# Mutating a minibinder against a bacterial DUF4406 protein

The target was a bacterial protein containing a DUF4406 domain.

Target sequence: MKITVIGSTQYRDKIKSYVRELAQRGNVVRVPAFDDHPEWDELRICEYNRRLIEWAEEVHIFWDQRSMGTVFDFGMAFALRKPVKVVYLEPKTFAGVMKKYEALLAAEEREETK

Its site was largely helical and hydrophobic, with charged residues around the edges. We began with a 79-residue minibinder.

Starting binder: SNRERIEDIQRQVMAILLNVRRNRLTAEQYERGIAHLDRLEDRANRIHDPAVEELRQDAELDVIFAFGTLETALHRARQ

Here is the predicted structure of the unmutated complex.
């Protein structure tokens, strides 16, 4: 299976380990450039990541719940209707957990009123 | 209140995302959606209230997600 793994550079080592596991299972896996290209502007990073997501059959996410780059890439996967798997979710503070729960309930309520 | 203002931003972002998900739009419609997101981001950035700062940051992330969605949809519409 063709898989693109996305996530912030703080997860570089976790992502590398996960990629090895996926490759051992016979997948073809690609990863973001991380901070390896500090000279790239935002457009170039966006185009690179878009091509990775277009190529992929699934997108796997290491999510810290704050990285703007990761959430932008997630939005691209949403537009391209790619299956998404959250591999790792960074824990939030208790207050942050409550806000996320409230947002989920609000989204469910909107679906029910259709 | 500032909470209500942020929640309205989140509702508008969700409405934009649902429209994009459910419909095939023109390039001009995607461009208008992006301009709408720009205004929503500006509104979120003007709110300076410690009591709702975490909610404001969540709304900013929602806007960024929607930018990723609409920019991708616009790119495809122009092909």
């Amino acid at each position: 299976m063709k898989i693109t793994v996305i996530g912030s550079t703080q997860y570089r080592d976790k992502i590398k380990s996960y990629v090895r596991e996926l490759a051992q299972r016979g997948n073809v896996v690609r990863v973001p450039a991380f901070d390896d290209h500090p000279e790239w502007d935002e457009l170039r990073i966006c185009e690179y990541n878009r091509r990775l997501i277009e190529w992929a059959e699934e997108v796997h996410i290491f999510w810290d719940q704050r990285s703007m780059g990761t959430v932008f890439d997630f939005g691209m996967a949403f537009a391209l209707r790619k299956p998404v798997k959250v591999v790792y979710l960074e824990p939030k503070t208790f207050a942050g957990v409550m806000k996320k729960y409230e947002a989920l309930l609000a989204a469910e309520e909107r679906e029910e009123t259709k | 209140s500032n909470r209500e203002r942020i929640e309205d931003i989140q509702r508008q972002v969700m409405a934009i995302l649902l429209n994009v998900r459910r419909n095939r739009l023109t390039a001009e419609q995607y461009e208008r959606g992006i301009a709408h997101l720009d205004r929503l981001e500006d509104r979120a950035n003007r709110i300076h209230d410690p009591a709702v700062e975490e909610l404001r940051q969540d709304a900013e992330l929602d806007v960024i997600f929607a930018f990723g969605t609409l920019e991708t949809a616009l790119h495809r519409a122009r092909q």

The binder's third helix lay along the target's M68, V71, F72, G75, F78 and A79, while its first helix reached the target's F78 and R81. Every structure and outcome here was computed, and none was measured in an assay. Each design mutated the running best, initially this starting binder.

## T72W and R76L

The T72W/R76L variant was predicted to bind the target far worse. The binder's T72 had nestled against the target's M76, A79 and L80, with binder R76 also touching L80. The variant had no reliable placement on the target. Tryptophan may have been too large for that spot, though the loss of arginine could also have mattered.

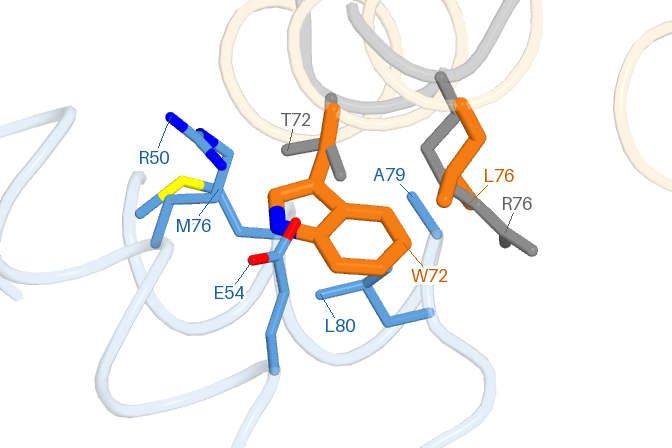
T72W and R76L overlaid on the earlier pose near target M76, A79 and L80, with old side chains gray, new ones orange and target residues blue. Throughout, dashed lines are the polar contacts of just the one model drawn; the text follows the consensus of the predictions, so the two can differ.

## I64Y and G68I

I64Y with G68I was likely very detrimental to modelled binding. The binder's I64 had packed against the target's M68, V71 and F72, while binder G68 grazed target F72, G75 and M76. No dependable complex emerged. Glycine lets helices approach closely, so isoleucine may have wedged them apart, but tyrosine added bulk too.

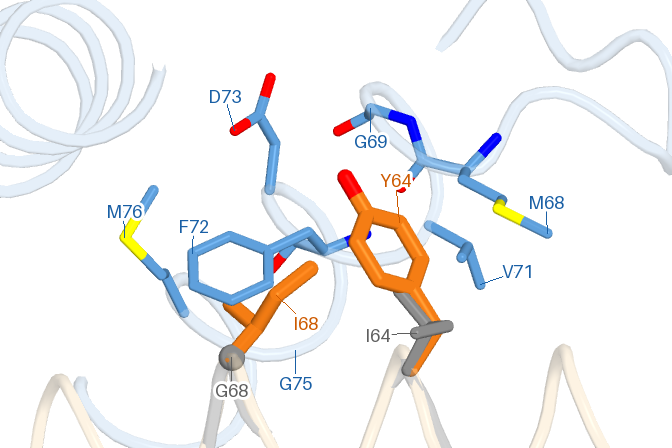
I64Y and G68I overlaid on the earlier pose near target M68, V71, F72, G75 and M76.

## M14R and E54H

The M14R/E54H variant was expected to lose much of its affinity. The binder's M14 had made no lasting contact, and its E54 had rested against the target's K99. Both mutations made the binder less negative, perhaps unwelcome near lysine, but its position was now too uncertain to tell.

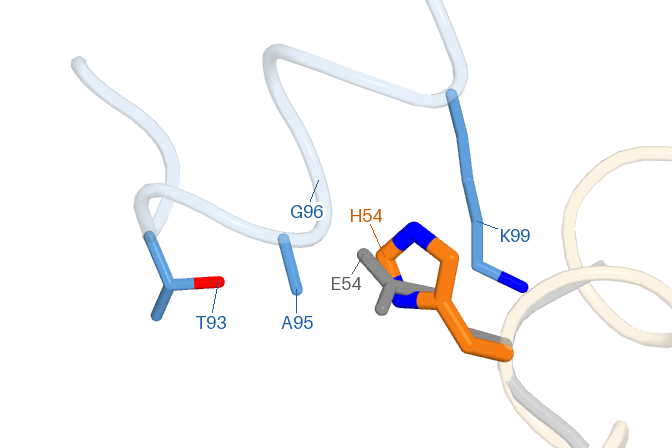
E54H overlaid on the earlier pose near target G96 and K99.

## L18Y and F67V

Predicted affinity for the L18Y/F67V variant fell sharply, and its docking became uncertain. The binder's F67 had leaned on the target's F72, whereas binder L18 had no steady partner. Valine offers less surface than an aromatic ring and favors helices less, so it was a plausible culprit, though never tested alone.

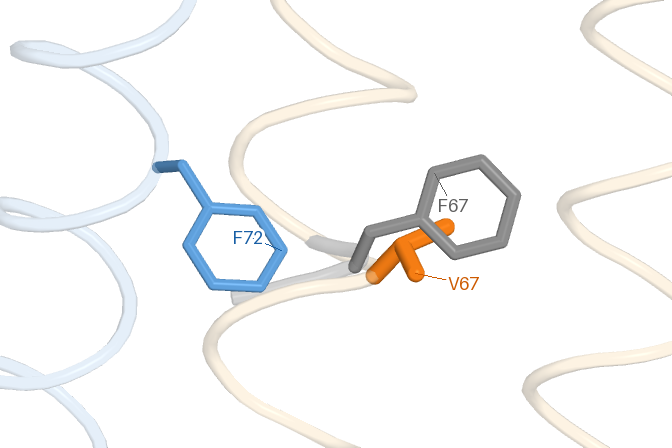
F67V overlaid on the earlier pose beside target F72.

## L17I and H75A

With L17I and H75A, the modelled binder held the target much less firmly and found no convincing position. Its L17 had packed against the target's F78, and its H75 had hydrogen-bonded to the target's R50. Alanine cannot make that bond, and isoleucine branches closer to the backbone than leucine. Either might have hurt.

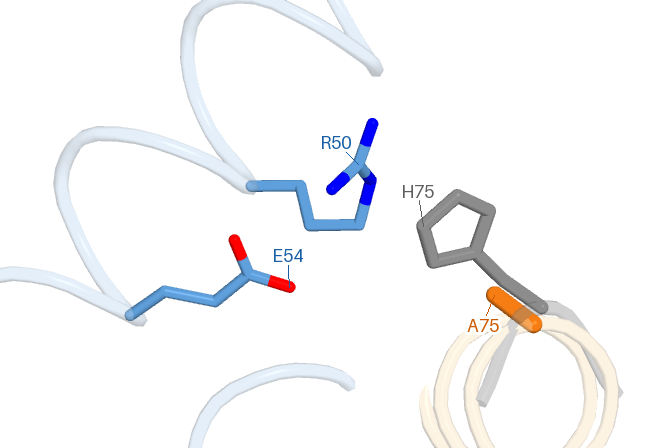
H75A overlaid on the earlier pose near target R50 and E54.

## M14D and T69S

M14D and T69S, placed in the running best, shifted predicted binding very unfavorably, leaving no trustworthy complex. The binder's T69 had hydrogen-bonded to the backbone of target G75 and packed against G75, F78 and A79. Serine kept the hydroxyl but gave up a methyl group. Aspartate, a poor helix former, may also have unsettled the binder's first helix.

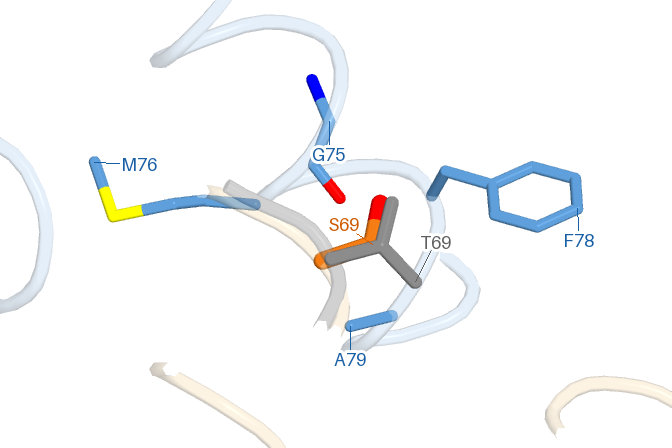
T69S overlaid on the earlier pose near target G75, F78 and A79.

## R22A and F67W

The R22A/F67W variant was computed to bind far worse. The binder's R22 had no regular contact to lose, while its F67 had touched the target's F72. Tryptophan's larger ring may have fitted badly there, but without a credible complex that remained a guess.

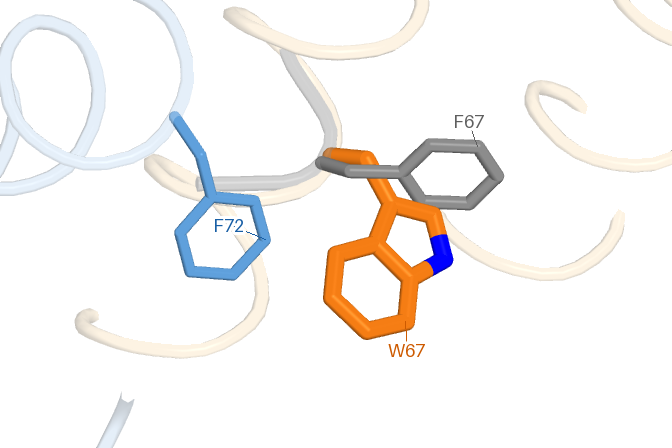
F67W overlaid on the earlier pose beside target F72.

## E54G and F67Y

E54G with F67Y was likely a severe setback for predicted binding, and the placement was unresolved. Glycine removed the binder side chain that had met target K99 and may have loosened the helix. Tyrosine added a polar hydroxyl to the ring that had met target F72. Every replacement of binder F67 had fared badly, though always alongside another mutation.

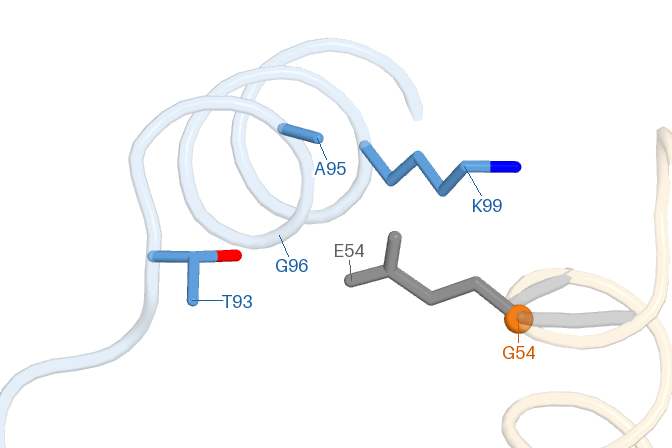
E54G overlaid on the earlier pose near target G96 and K99.

## G68A and T69V

The G68A/T69V variant was expected to lose affinity. The binder's A68 now pressed on the target's F72 and G75. Binder V69 kept threonine's packing but lacked its hydrogen bond to target G75.

Elsewhere, the binder's first helix gained contacts with target K100, L104 and E108. Its third helix lost the salt bridge from D58 to target K92, along with packing from E60 to target M68 and from F67 to target F72. Perhaps alanine's extra methyl had tilted the binder.

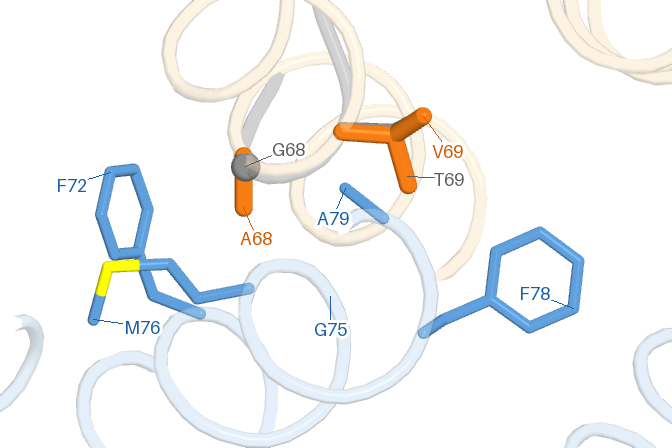
G68A and T69V near target F72, G75, F78 and A79, with the old binder overlaid on the new pose.

## E54Q and F65W

Predicted affinity for the E54Q/F65W variant dropped steeply, with no well-defined complex. The binder's F65 had sat among the target's V71, F74, G75 and F78, a hydrophobic patch that may have lacked room for tryptophan. Glutamine also removed the binder's negative charge beside target K99.

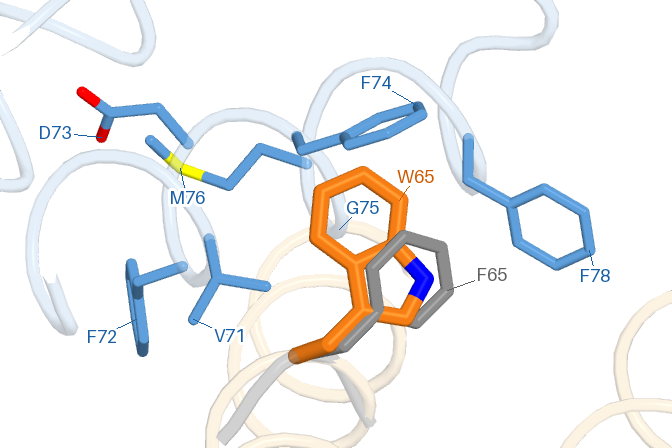
F65W overlaid on the earlier pose near target V71, F74, G75 and F78.

## R21W and T72Q

With R21W and T72Q, the modelled grip was far weaker and the binder's location unclear. Its R21 had packed against target F78 and hydrogen-bonded to that residue's backbone, despite the like charge of target R81 nearby. Tryptophan probably could not reproduce that geometry. Glutamine, meanwhile, put a longer polar group where binder T72 had met the target's nonpolar M76, A79 and L80.

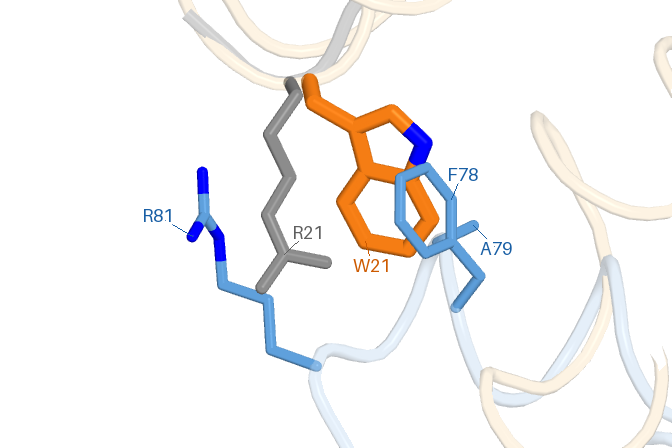
R21W overlaid on the earlier pose near target F78, A79 and R81.

## M14F and A73L

M14F and A73L shifted predicted binding favorably, and this design became the running best. The binder's F14 reached the target's L104, where methionine had made no steady contact. Binder L73 packed against target A79, which alanine had only brushed. The added hydrophobic contact plausibly outweighed the loss of the salt bridge from binder D58 to target K92, though neither mutation could claim the credit alone.

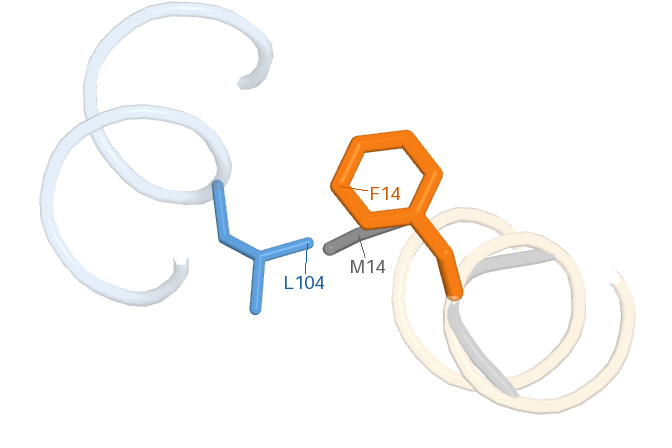
M14F beside target L104, with the old binder overlaid on the new pose.

## D62E and E71M

The D62E/E71M variant was predicted to bind better, and both mutations were carried forward into a new running best. By now the binder's D62 had formed a salt bridge with the target's K100. The longer glutamate kept it and also reached target V97, as did binder F65. Binder M71 touched target F72 just as glutamate had, but an uncharged, greasy side chain presumably suited that ring better.

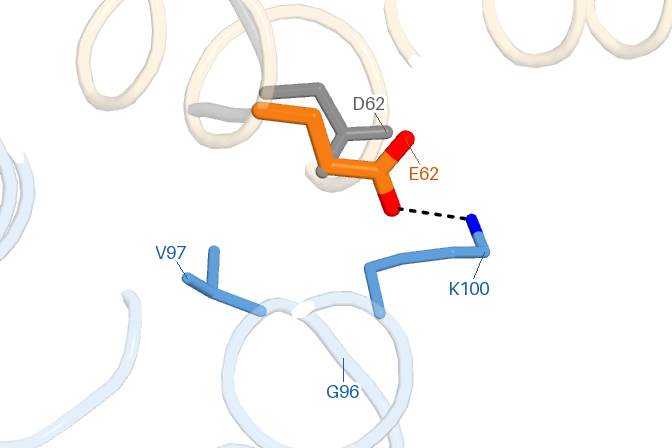
D62E near target G96, V97 and K100.

## L18I and T69F

L18I with T69F was likely detrimental to computed binding and was set aside. The binder's I18 touched target L104, as leucine did in the running best. Binder F69 still packed against target G75, F78 and A79, but without the backbone hydrogen bond. A large ring may have crowded this close approach, although the isoleucine could have contributed.

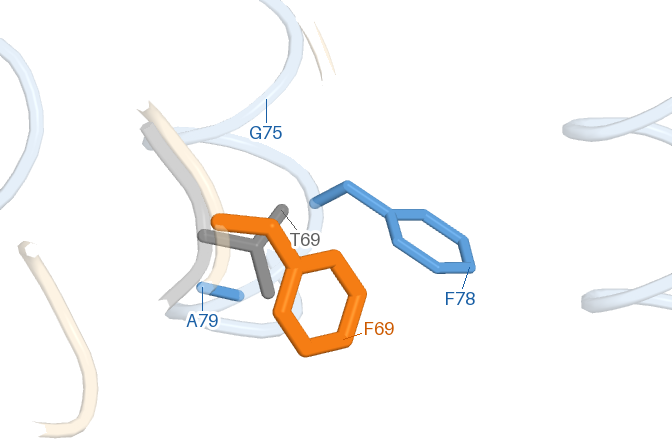
T69F near target G75, F78 and A79.

## A35E and E41R

The A35E/E41R variant was expected to keep roughly the same affinity, so the running best stood. Both positions lay on the binder's second helix and had lacked steady target contacts. Afterward, binder R41 merely skimmed target M68 and binder E35 still had no partner, which probably explained why the charges mattered so little.

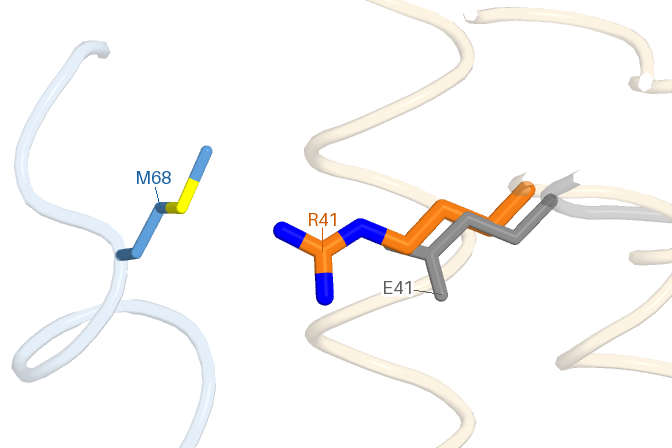
E41R near target M68.

## L18R and A51E

Predicted affinity for the L18R/A51E variant stayed about level, and neither mutation was kept. The binder's L18 had packed against target L104, which arginine only grazed, suggesting that this contact was dispensable. Binder position 51, in a loop, stayed clear of the target.

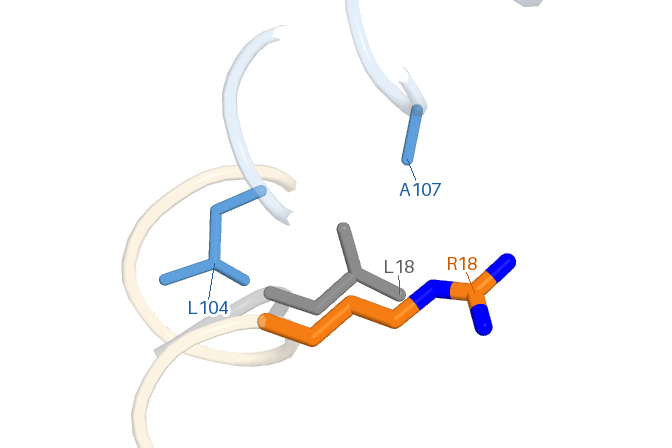
L18R near target L104 and A107.

## F14M and T69V

With F14M and T69V, the modelled binder held the target about as firmly, and the running best was unchanged. Its restored M14 covered target A103 and L104, as phenylalanine had, and also touched target K100. Binder V69 again kept the packing and lost the hydrogen bond.

Unless the two effects cancelled, neither the ring at binder position 14 nor the hydroxyl at 69 was essential. That cast suspicion on G68A in the earlier design with T69V, although the surrounding sequence differed.

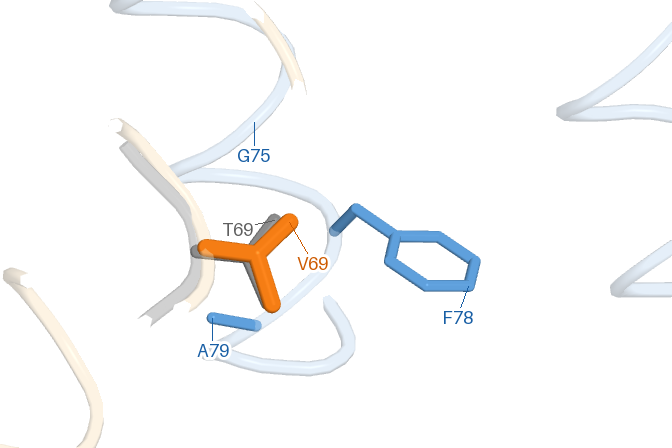
T69V near target G75, F78 and A79.

## What the target wanted

The best design overall carried M14F, D62E, E71M and A73L. Its predicted binding was far better than the starting binder's, and its interface was modelled with confidence.

Final binder: SNRERIEDIQRQVFAILLNVRRNRLTAEQYERGIAHLDRLEDRANRIHDPAVEELRQDAELEVIFAFGTLMTLLHRARQ

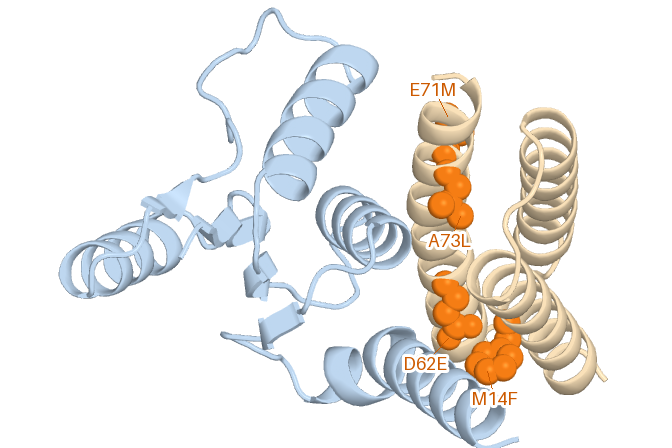
The whole final complex, with the target pale blue, the binder pale orange and side chains that differ from the start as orange spheres.

The predictions favored a snug hydrophobic core on the binder's third helix: I64 against target M68, V71 and F72, F65 against target F74, G75 and F78, and F67 and M71 around target F72. Where the helices came closest, they favored small binder residues, with glycine at 68, threonine or valine at 69, and threonine at 72. Nonpolar side chains extended the interface, with binder L73 on target A79, binder L17 on target F78 and L104, and binder F14 or M14 on target A103 and L104.

Polar contacts framed that core in the best model. Binder E62 paired with target K100, binder H75 with target R50, and binder R22 with target E111. Binder R21 engaged both the backbone of target F78 and the charge of target E108.

Since mutations always came in pairs, the warnings were tentative. The predictions argued against extra bulk at binder positions 64, 65, 68, 69 and 72, against charge at 14, and against replacing F67, R21 or H75. Designs replacing binder E54 also fared poorly, while charge changes at binder positions 35, 41 and 51 appeared to be tolerated.